# Shaping an antibody interface against a RelE/ParE family toxin

The target is a type II toxin-antitoxin system RelE/ParE family toxin from Phyllobacteriaceae.

Target sequence: MKLAVIFTDQAIRDLDAIEAFIAVDNPVRAVSYALEIVDACMKLGEMPELGRRRDELGQGRRSFSFRRRQTIIYRSLTDRVTVVRIYSTGRDVLRDDQGDNN

Starting antibody Fv, numbered sequentially along each chain: VH: QVQLVQSGGEVKKPGASVKVSCKASGYSSESLEISWVRQAPGQGLEWMGWILNDLGERKYAQKVQGRVSMTIDTHTSTANMELRSLRSDDTAVYYCAKFLEYILVYNDDPIKDVWGQGTTVTVSS VL: DVVMTQSPLSLPVTLGQPASISCRSSQSFDFLFSRLLLSWFQQRPGQSPRRLIYKVSDRDSGVPDRFSGSGSGTDFTLKISRVEAEDVGVYYCMQSLDGRITFGGGTKVEIK

Predicted structure:
């Protein structure tokens, strides 16, 4: 059964930030790359246990690595997957001290 | 079959508080999310806030920030909206609603919004 | 807050003729995902609202194909290709760009 995939307002801002960052040099690739991240998130609706458990980031949270460049933080429930955050590695600071900066 | 059934209408004086209830059926209480939308007589729709139970998150419209509280009682699957320090311009029909797609959602299943029947709150001196 | 401005406020239409409703945002929907956060709702007389269109142009289940949505940036349009008697009511656009929702002021569609 395919679960619905919900993006939080923070996750949407994370996606916008990733797109904006790439668009500085490559606007076409920025759009296509952001869509690829969304496609990966949609696969979590099909396989919600695919990500690694990360309860230290919040109760019931999991992480899924996208191409070793993004970490998708999500939570699965009975009827849905909620994408909480989408962090970038190696490009952006992925630290708690950034707060709700996306 | 998903349904939202609201509490009955109320008449209040300025300065009082009102609590409008919205009982959900056909949902897991864990995944329940509810928006509250009001409509003054002859006016348009005004969003008041939402509560997302699975993350324990709430967001309120700036116009009512500080006067509104939204909760979900998981034992009864009932969402509650309390509006304090009522004014005459709070007179409205108050709707609870479920918008699965208002926080960007991609899926293949049909997406259906669900609305309660509305609760009339009248604030008169 | 993002302000959504609809026009016209009142739209009398002859049965079978097209109708077009405009919605303008105070903030541009520039990025892929934020530009998809525009919906259209219908409220028939005496009823609760219902969603017709989400993601700018996607029809909800059971919505007739005479309804179509389009737009980008700050300008969005709902069209009814052939107005029927059941289409009488008030139509609202809605945005959720930053998780805070705002509705347009509404457009009342009437049969003249």
């Amino acid at each position: 059964m395919k679960l619905a995939v919900i993006f939080t307002d923070q996750a949407i801002r994370d996606l916008d930030a990733i797109e904006a960052f790439i668009a500085v040099d490559n606007p076409v690739r920025a759009v296509s790359y952001a869509l690829e991240i969304v496609d990966a998130c949609m696969k979590l609706g099909e396989m919600p246990e695919l990500g690694r458990r990360r309860d230290e980031l919040g109760q019931g949270r999991r992480s899924f690595s996208f191409r070793r460049r993004q970490t998708i933080i999500y939570r699965s429930l009975t009827d849905r997957v909620t994408v909480v955050r989408i962090y970038s590695t190696g490009r952006d600071v992925l630290r708690d001290d950034q707060g709700d900066n996306n | 079959q998903v349904q939202l059934v609201q509490s009955g209408g109320e008449v209040k004086k300025p300065g009082a508080s009102v609590k409008v209830s919205c009982k959900a059926s056909g949902y897991s209480s864990e995944s329940l999310e509810i928006s509250w939308v009001r409509q003054a007589p002859g006016q348009g729709l005004e969003w008041m806030g939402w509560i997302l139970n699975d993350l324990g998150e709430r967001k309120y419209a700036q116009k009512v920030q500080g006067r509104v509280s939204m909760t979900i009682d998981t034992h009864t699957s009932t969402a509650n909206m309390e509006l304090r320090s009522l004014r005459s311009d709070d007179t409205a029909v108050y709707y609870c609603a479920k918008f699965l797609e208002y926080i960007l959602v991609y899926n293949d299943d049909p997406i259906k919004d669900v609305w309660g029947q509305g609760t009339t709150v009248t604030v008169s001196s | 807050d993002v302000v959504m401005t609809q026009s016209p406020l009142s739209l009398p239409v002859t049965l079978g003729q097209p109708a077009s409703i405009s919605c303008r945002s105070s903030q541009s929907f520039d990025f892929l995902f934020s530009r998809l956060l525009l919906s259209w709702f219908q409220q028939r007389p005496g009823q609760s609202p219902r969603r017709l269109i989400y993601k700018v142009s996607d029809r909800d289940s059971g919505v007739p194909d005479r309804f179509s949505g389009s737009g980008s940036g700050t300008d969005f349009t709902l069209k009814i290709s052939r107005v029927e008697a059941e289409d009488v009511g008030v139509y609202y656009c809605m945005q959720s760009l930053d998780g805070r929702i705002t509705f347009g002021g509404g457009t009342k569609v009437e049969i003249k």

Every structure here is computed, and every statement about binding is inferred from those models rather than measured.

## The heavy chain along the target's strands

Phenylalanine in place of both heavy Leu55 (CDR-H2) and heavy Leu104 (CDR-H3) is predicted to preserve the affinity of the starting design. Heavy Phe55 keeps target Val84 and exchanges Thr82 for Arg61 and Arg75. Heavy Phe104 gives up a backbone hydrogen bond to target Phe7 and packing against Ile12, and only grazes Ile6. Gains and losses may cancel in the shifted pose, and the start remains the working design.

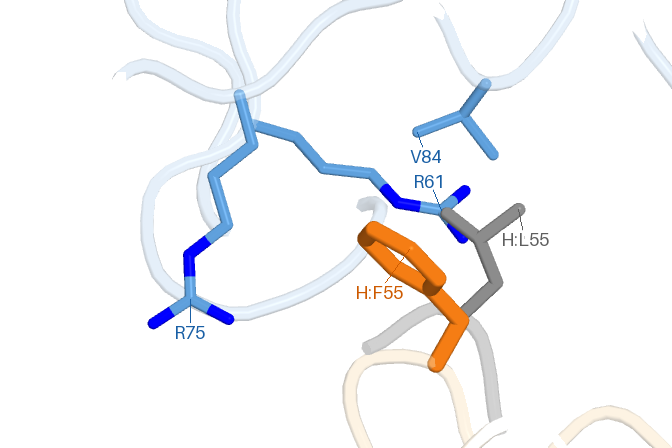
Phenylalanine (orange) in place of heavy Leu55 (gray), with target Arg61, Arg75 and Val84 (blue) and the old binder laid onto the new pose. Only one of the repeated predictions is pictured each time, with dashes for its possible hydrogen bonds; the text follows the consensus of the predictions, so the two can differ.

The design with threonine in place of heavy Glu30 (CDR-H1) and phenylalanine in place of heavy Tyr106 (CDR-H3) is modelled as an equivalent binder. Heavy Thr30 loses the contact with target Leu77, while heavy Phe106 still lies against target Val38 and Met42 and adds Phe7. The tyrosine hydroxyl seems dispensable on this nonpolar patch, but neither swap is kept.

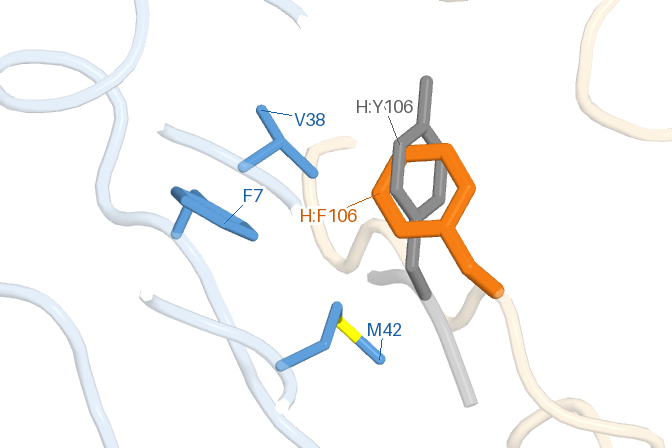
Phenylalanine in place of heavy Tyr106, with target Phe7, Val38 and Met42.

Putting phenylalanine in place of heavy Ser31 and serine in place of heavy Glu33, both in CDR-H1, lowers predicted affinity. Heavy Ser31 hydrogen-bonds to target Asp79 and Arg80, and heavy Glu33 forms a salt bridge with that arginine. Neither replacement holds a steady contact, and the pose moves. Losing these polar links together probably explains the decline.

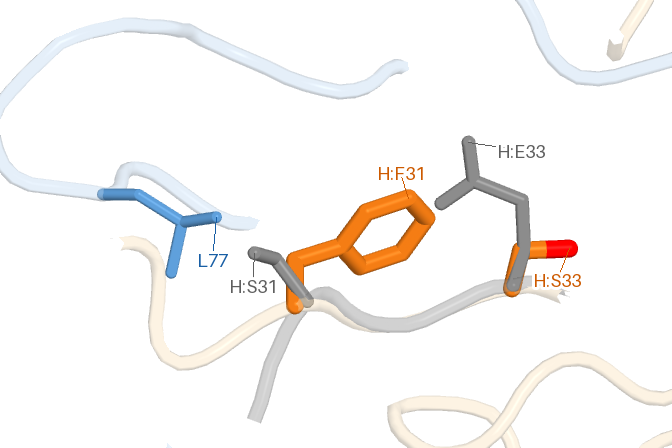
Phenylalanine in place of heavy Ser31 and serine in place of heavy Glu33, with target Leu77 and the old binder laid onto the new pose.

## The light chain at the helices, and neighbouring heavy loops

Phenylalanine in place of light Leu37 (CDR-L1), with asparagine in place of light Gly99 (CDR-L3), probably costs affinity according to the models. In the working design the leucine rests on target Ile12 and the glycine just brushes target Asp9. Larger side chains may crowd this helix, but no reliable pose emerges to show it.

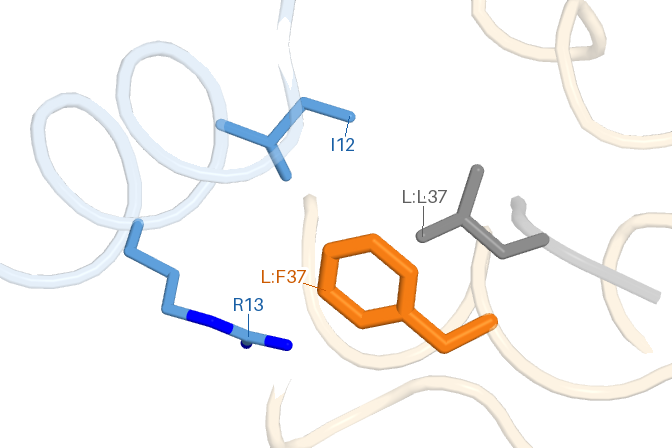
Phenylalanine in place of light Leu37, with target Ile12 and Arg13.

Should the binder carry tyrosine in place of heavy Glu33 and phenylalanine in place of light Asp98 (CDR-L3), its affinity is expected to fall. Rings replace two acids, one paired with target Arg80 and the other at the fringe of target Asp9 and Arg13. The complex cannot be placed with confidence, and the loss cannot be assigned to either swap.

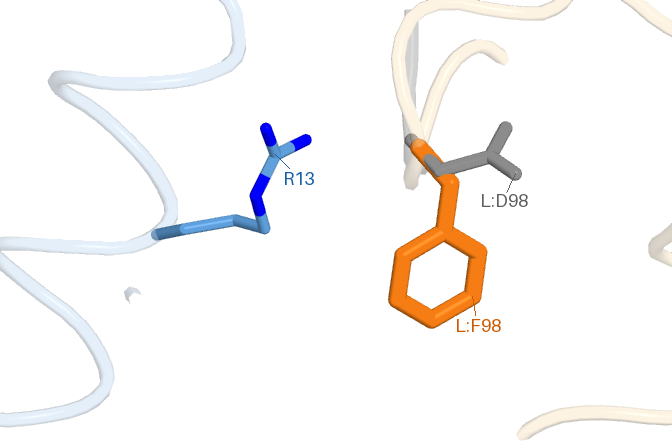
Phenylalanine in place of light Asp98, with target Arg13 and the variant laid onto the earlier design's pose.

Methionine in place of heavy Leu104, with isoleucine in place of light Phe31 (CDR-L1), is predicted to reduce affinity relative to the working design. The leucine touches target Ile12, and the ring lies across target Asp16, Glu19 and Ala20. Isoleucine may cover that helical surface less well, though the new pose is too uncertain to tell.

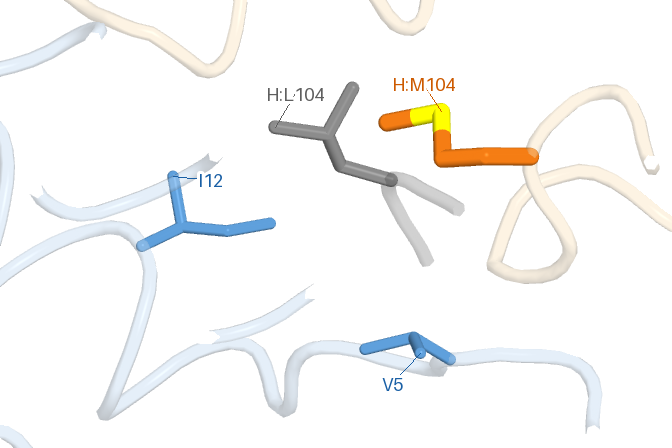
Methionine in place of heavy Leu104, with target Val5 and Ile12 and the variant laid onto the earlier design's pose.

The design with lysine in place of light Phe33 and valine in place of light Leu37, both in CDR-L1, is modelled as a severely impaired binder. Light Phe33 sits among target Leu15, Ala34, Leu35 and Val38, which offer no partner for a charge, and valine shortens the reach toward target Ile12. Burying lysine is a plausible cost, but there is no trustworthy pose to confirm it.

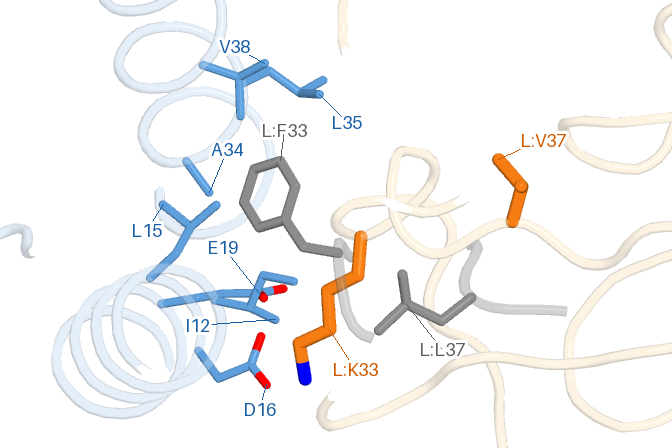
Lysine in place of light Phe33 and valine in place of light Leu37, with target Ile12, Leu15, Asp16, Glu19, Ala34, Leu35 and Val38.

Putting aspartate in place of heavy Glu33 and tyrosine in place of heavy Ile111 (CDR-H3) raises predicted affinity. The shorter acid keeps the salt bridge to target Arg80, while heavy position 111 has no steady target contact before or after. Light Asp98 gains a backbone hydrogen bond to target Arg13, and heavy Ser31 loses one to target Arg80. These contacts do not clearly explain the gain. Both swaps enter the working design.

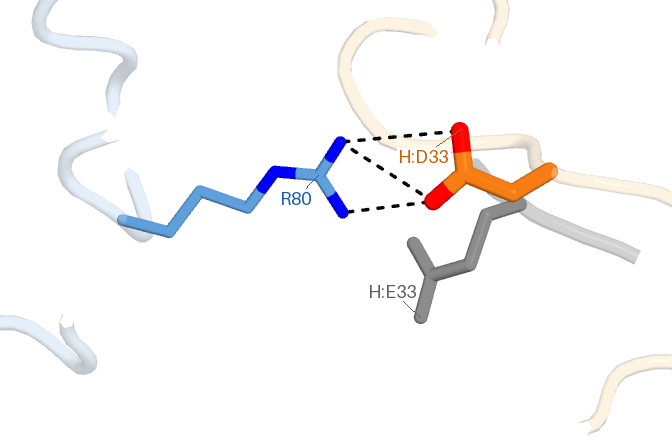
Aspartate in place of heavy Glu33, with target Arg80.

## CDR-H3 and CDR-L1 around the nonpolar surface

Arginine in place of heavy Lys59 (CDR-H2), with aspartate in place of heavy Tyr106, reads in the models as a probable loss of affinity. Arginine, like lysine, pairs with target Asp9 while lying near target Arg13. Heavy Asp106, however, loses the tyrosine's packing against target Phe7, Val38 and Met42 and its backbone hydrogen bond to Val5, and the pose shifts. A small acid facing a nonpolar patch is the likelier cause.

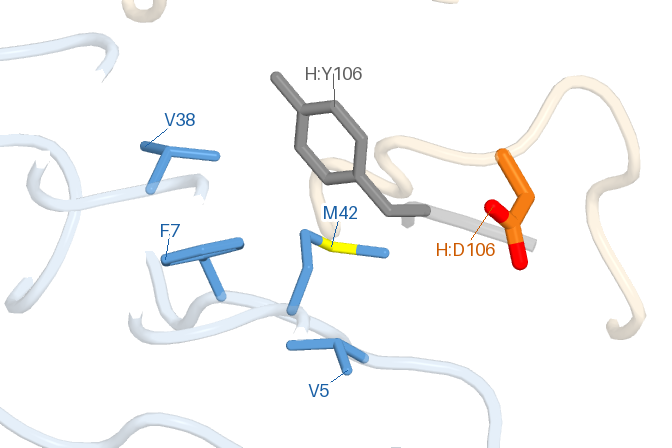
Aspartate in place of heavy Tyr106, with target Val5, Phe7, Val38 and Met42.

With proline in place of heavy Val105 (CDR-H3) and isoleucine in place of light Leu32 (CDR-L1), affinity is expected to fall. The heavy position moves from target Ile6 to Met42, and the light position from target Leu35 to Val31. As the binder resettles, CDR-H1 loses hydrogen bonds to target Thr78 and Asp79. Proline's restricted backbone may suit a loop running beside a strand poorly.

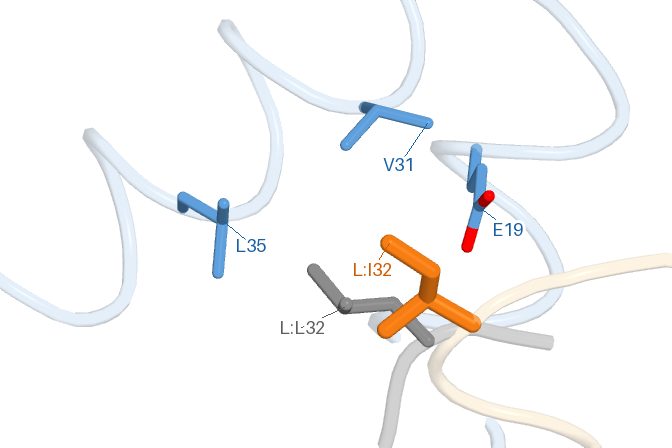
Isoleucine in place of light Leu32, with target Glu19, Val31 and Leu35.

Tryptophan in place of light Phe31, with valine in place of light Leu32, is predicted to enhance affinity over the working design. The larger ring covers the same target residues, Asp16, Glu19 and Ala20. Valine keeps the backbone hydrogen bond to target Glu19 and the contact with Leu35, and now also nestles against Glu19 and Val31. A closer fit to the helices may outweigh the loss of heavy Glu30's hydrogen bonds to target Thr78. Both swaps are carried forward.

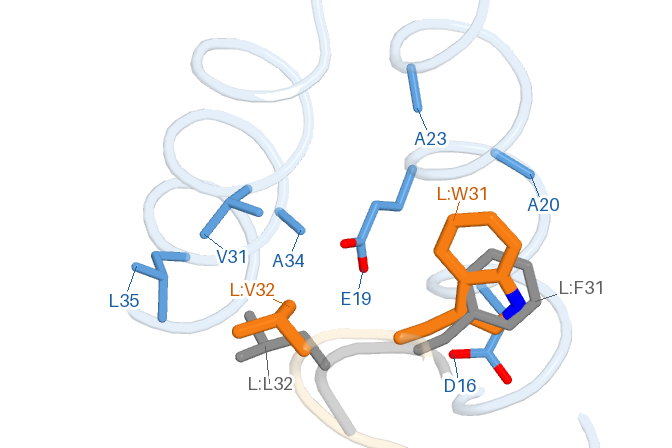
Valine in place of light Leu32 and tryptophan in place of light Phe31, with target Asp16, Glu19, Ala20, Ala23, Val31, Ala34 and Leu35.

The design with isoleucine in place of heavy Leu104 and tyrosine in place of light Leu37 is computed to be a much weaker binder. Heavy position 104 moves from target Ile6 to Ile12 and regains its backbone bond to Phe7, while light Tyr37 still meets target Ile12. Contacts alone do not explain so large a drop, although two reshaped side chains may compete for room around that residue.

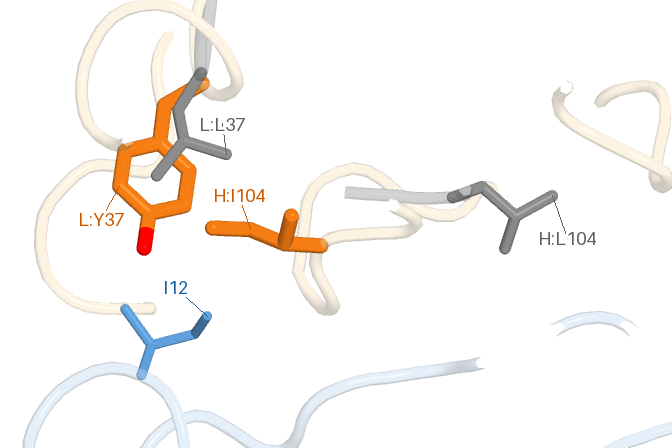
Isoleucine in place of heavy Leu104 and tyrosine in place of light Leu37, with target Ile12 and the old binder laid onto the new pose.

## The charged patch around target Arg80 and the helical face

Putting aspartate in place of heavy Ser31 and leucine in place of heavy Pro110 (CDR-H3) lowers predicted affinity. Serine hydrogen-bonds to target Asp79 and leans on Arg80, whereas aspartate sets a negative charge beside Asp79. Repulsion is a reasonable explanation. Heavy position 110 makes no steady contact in either form, though losing proline could loosen the loop.

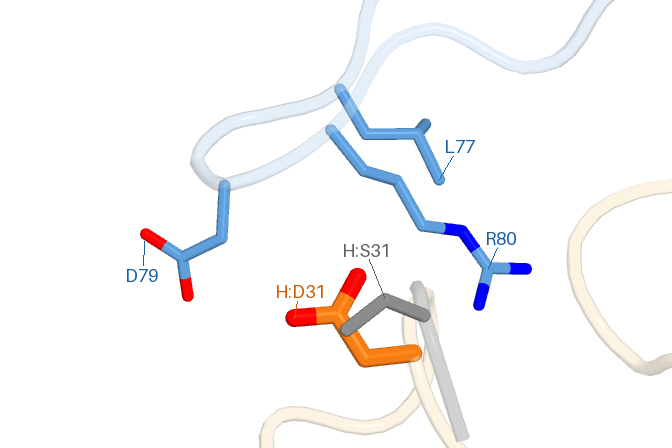
Aspartate in place of heavy Ser31, with target Leu77, Asp79 and Arg80.

Glycine in place of heavy Asp54 (CDR-H2), with phenylalanine in place of heavy Ile103 (CDR-H3), probably brings a large loss of affinity, judging from the models. Glycine retains a backbone hydrogen bond to target Arg75 but forfeits the salt bridge to Arg80, the hydrogen bond to Thr82 and packing against Leu77. Heavy Phe103 settles onto target Ile6 and Thr8, apparently too little to compensate.

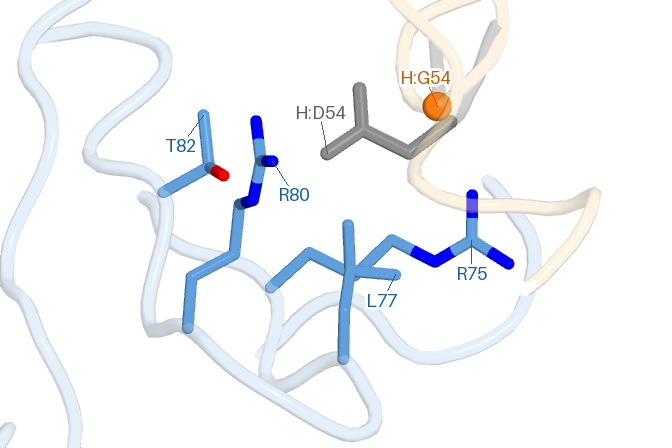
Glycine in place of heavy Asp54, with target Arg75, Leu77, Arg80 and Thr82.

Should the binder carry phenylalanine in place of heavy Tyr102 (CDR-H3) and threonine in place of light Trp31, its affinity is expected to fall steeply. The tyrosine lies against target Phe7 and Thr8, whereas phenylalanine only skims the surface. Light Thr31 hydrogen-bonds to target Asp16 but no longer reaches Ala20, and light Ser34 loses its own bond to that aspartate. A small polar group seems a poor substitute for a broad ring, though both swaps may contribute.

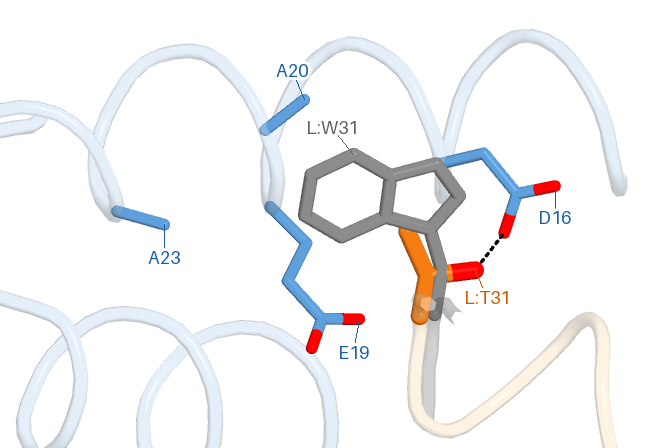
Threonine in place of light Trp31, with target Asp16, Glu19, Ala20 and Ala23.

Glutamate in place of heavy Asp54, with methionine in place of light Phe33, is predicted to enhance affinity over the working design. The longer acid forms salt bridges with both target Arg75 and Arg80 and keeps Leu77 and Thr82, though the backbone bond to Arg75 goes. Flexible methionine retains target Leu15 and Val38 and trades Ala34 and Leu35 for Phe7, while light Val32 picks up target Ala34. Either swap could supply the gain, and both are kept.

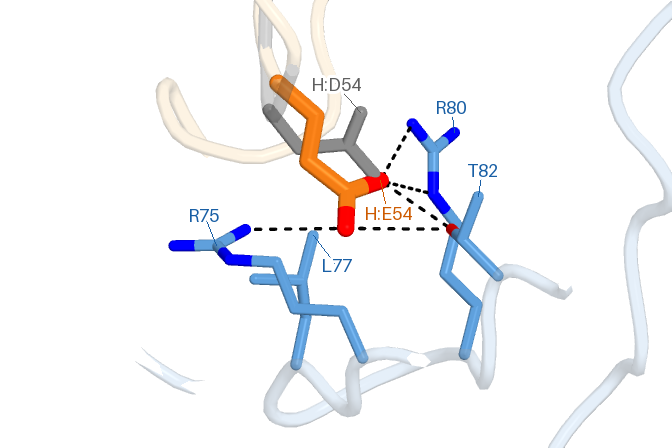
Glutamate in place of heavy Asp54, with target Arg75, Leu77, Arg80 and Thr82.

The design with tyrosine in place of heavy Asp33 and methionine in place of heavy Ile103 is modelled as an equivalent binder. Tyrosine loses the salt bridge to target Arg80, and methionine only grazes target Phe7 where isoleucine rests on Ile6 and Phe7. New contacts may compensate, including heavy Tyr111's hydrogen bond to target Asp79 and heavy Pro110's packing against target Ala4. The working design is unchanged.

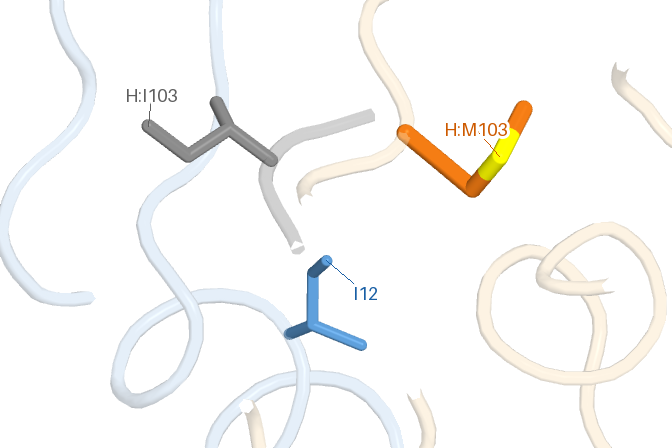
Methionine in place of heavy Ile103, with target Ile12 and the old binder laid onto the new pose.

## The whole interface

The best design carries heavy Asp33, Glu54 and Tyr111 with light Trp31, Val32 and Met33. It is predicted to bind far better than the start, and its interface is modelled with confidence.

Final sequence: VH: QVQLVQSGGEVKKPGASVKVSCKASGYSSESLDISWVRQAPGQGLEWMGWILNELGERKYAQKVQGRVSMTIDTHTSTANMELRSLRSDDTAVYYCAKFLEYILVYNDDPYKDVWGQGTTVTVSS VL: DVVMTQSPLSLPVTLGQPASISCRSSQSFDWVMSRLLLSWFQQRPGQSPRRLIYKVSDRDSGVPDRFSGSGSGTDFTLKISRVEAEDVGVYYCMQSLDGRITFGGGTKVEIK

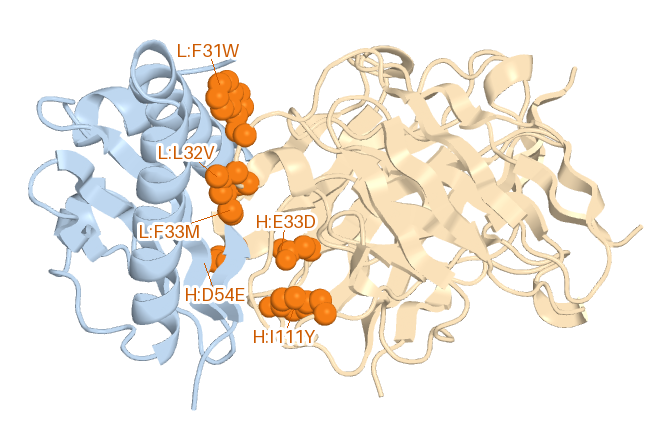
The whole final complex, with the target pale blue, the binder pale orange and the side chains that differ from the start as orange spheres.

Because every swap comes paired with another, preferences at single positions remain inferences. At target Arg75 and Arg80, the predictions favor an acid at heavy 54, with glutamate reaching both, and a small neutral hydrogen-bonding residue at heavy 31 beside target Asp79. An acid at heavy 33 suits this patch, but its salt bridge appears replaceable. Along the target strand bearing Val5 to Phe7, they favor CDR-H3 backbone pairing, with an aromatic ring at heavy 106 reaching target Val38 and Met42. On the helices, they favor a broad aromatic at light 31, compact valine at light 32, a nonpolar side chain at light 33 and leucine at light 37.

The predictions disfavor designs that put charge at light 33 or heavy 106, an acid or bulky ring at heavy 31, glycine at heavy 54, proline at heavy 105 or a smaller side chain at light 31, as well as those that enlarge or shorten light Leu37.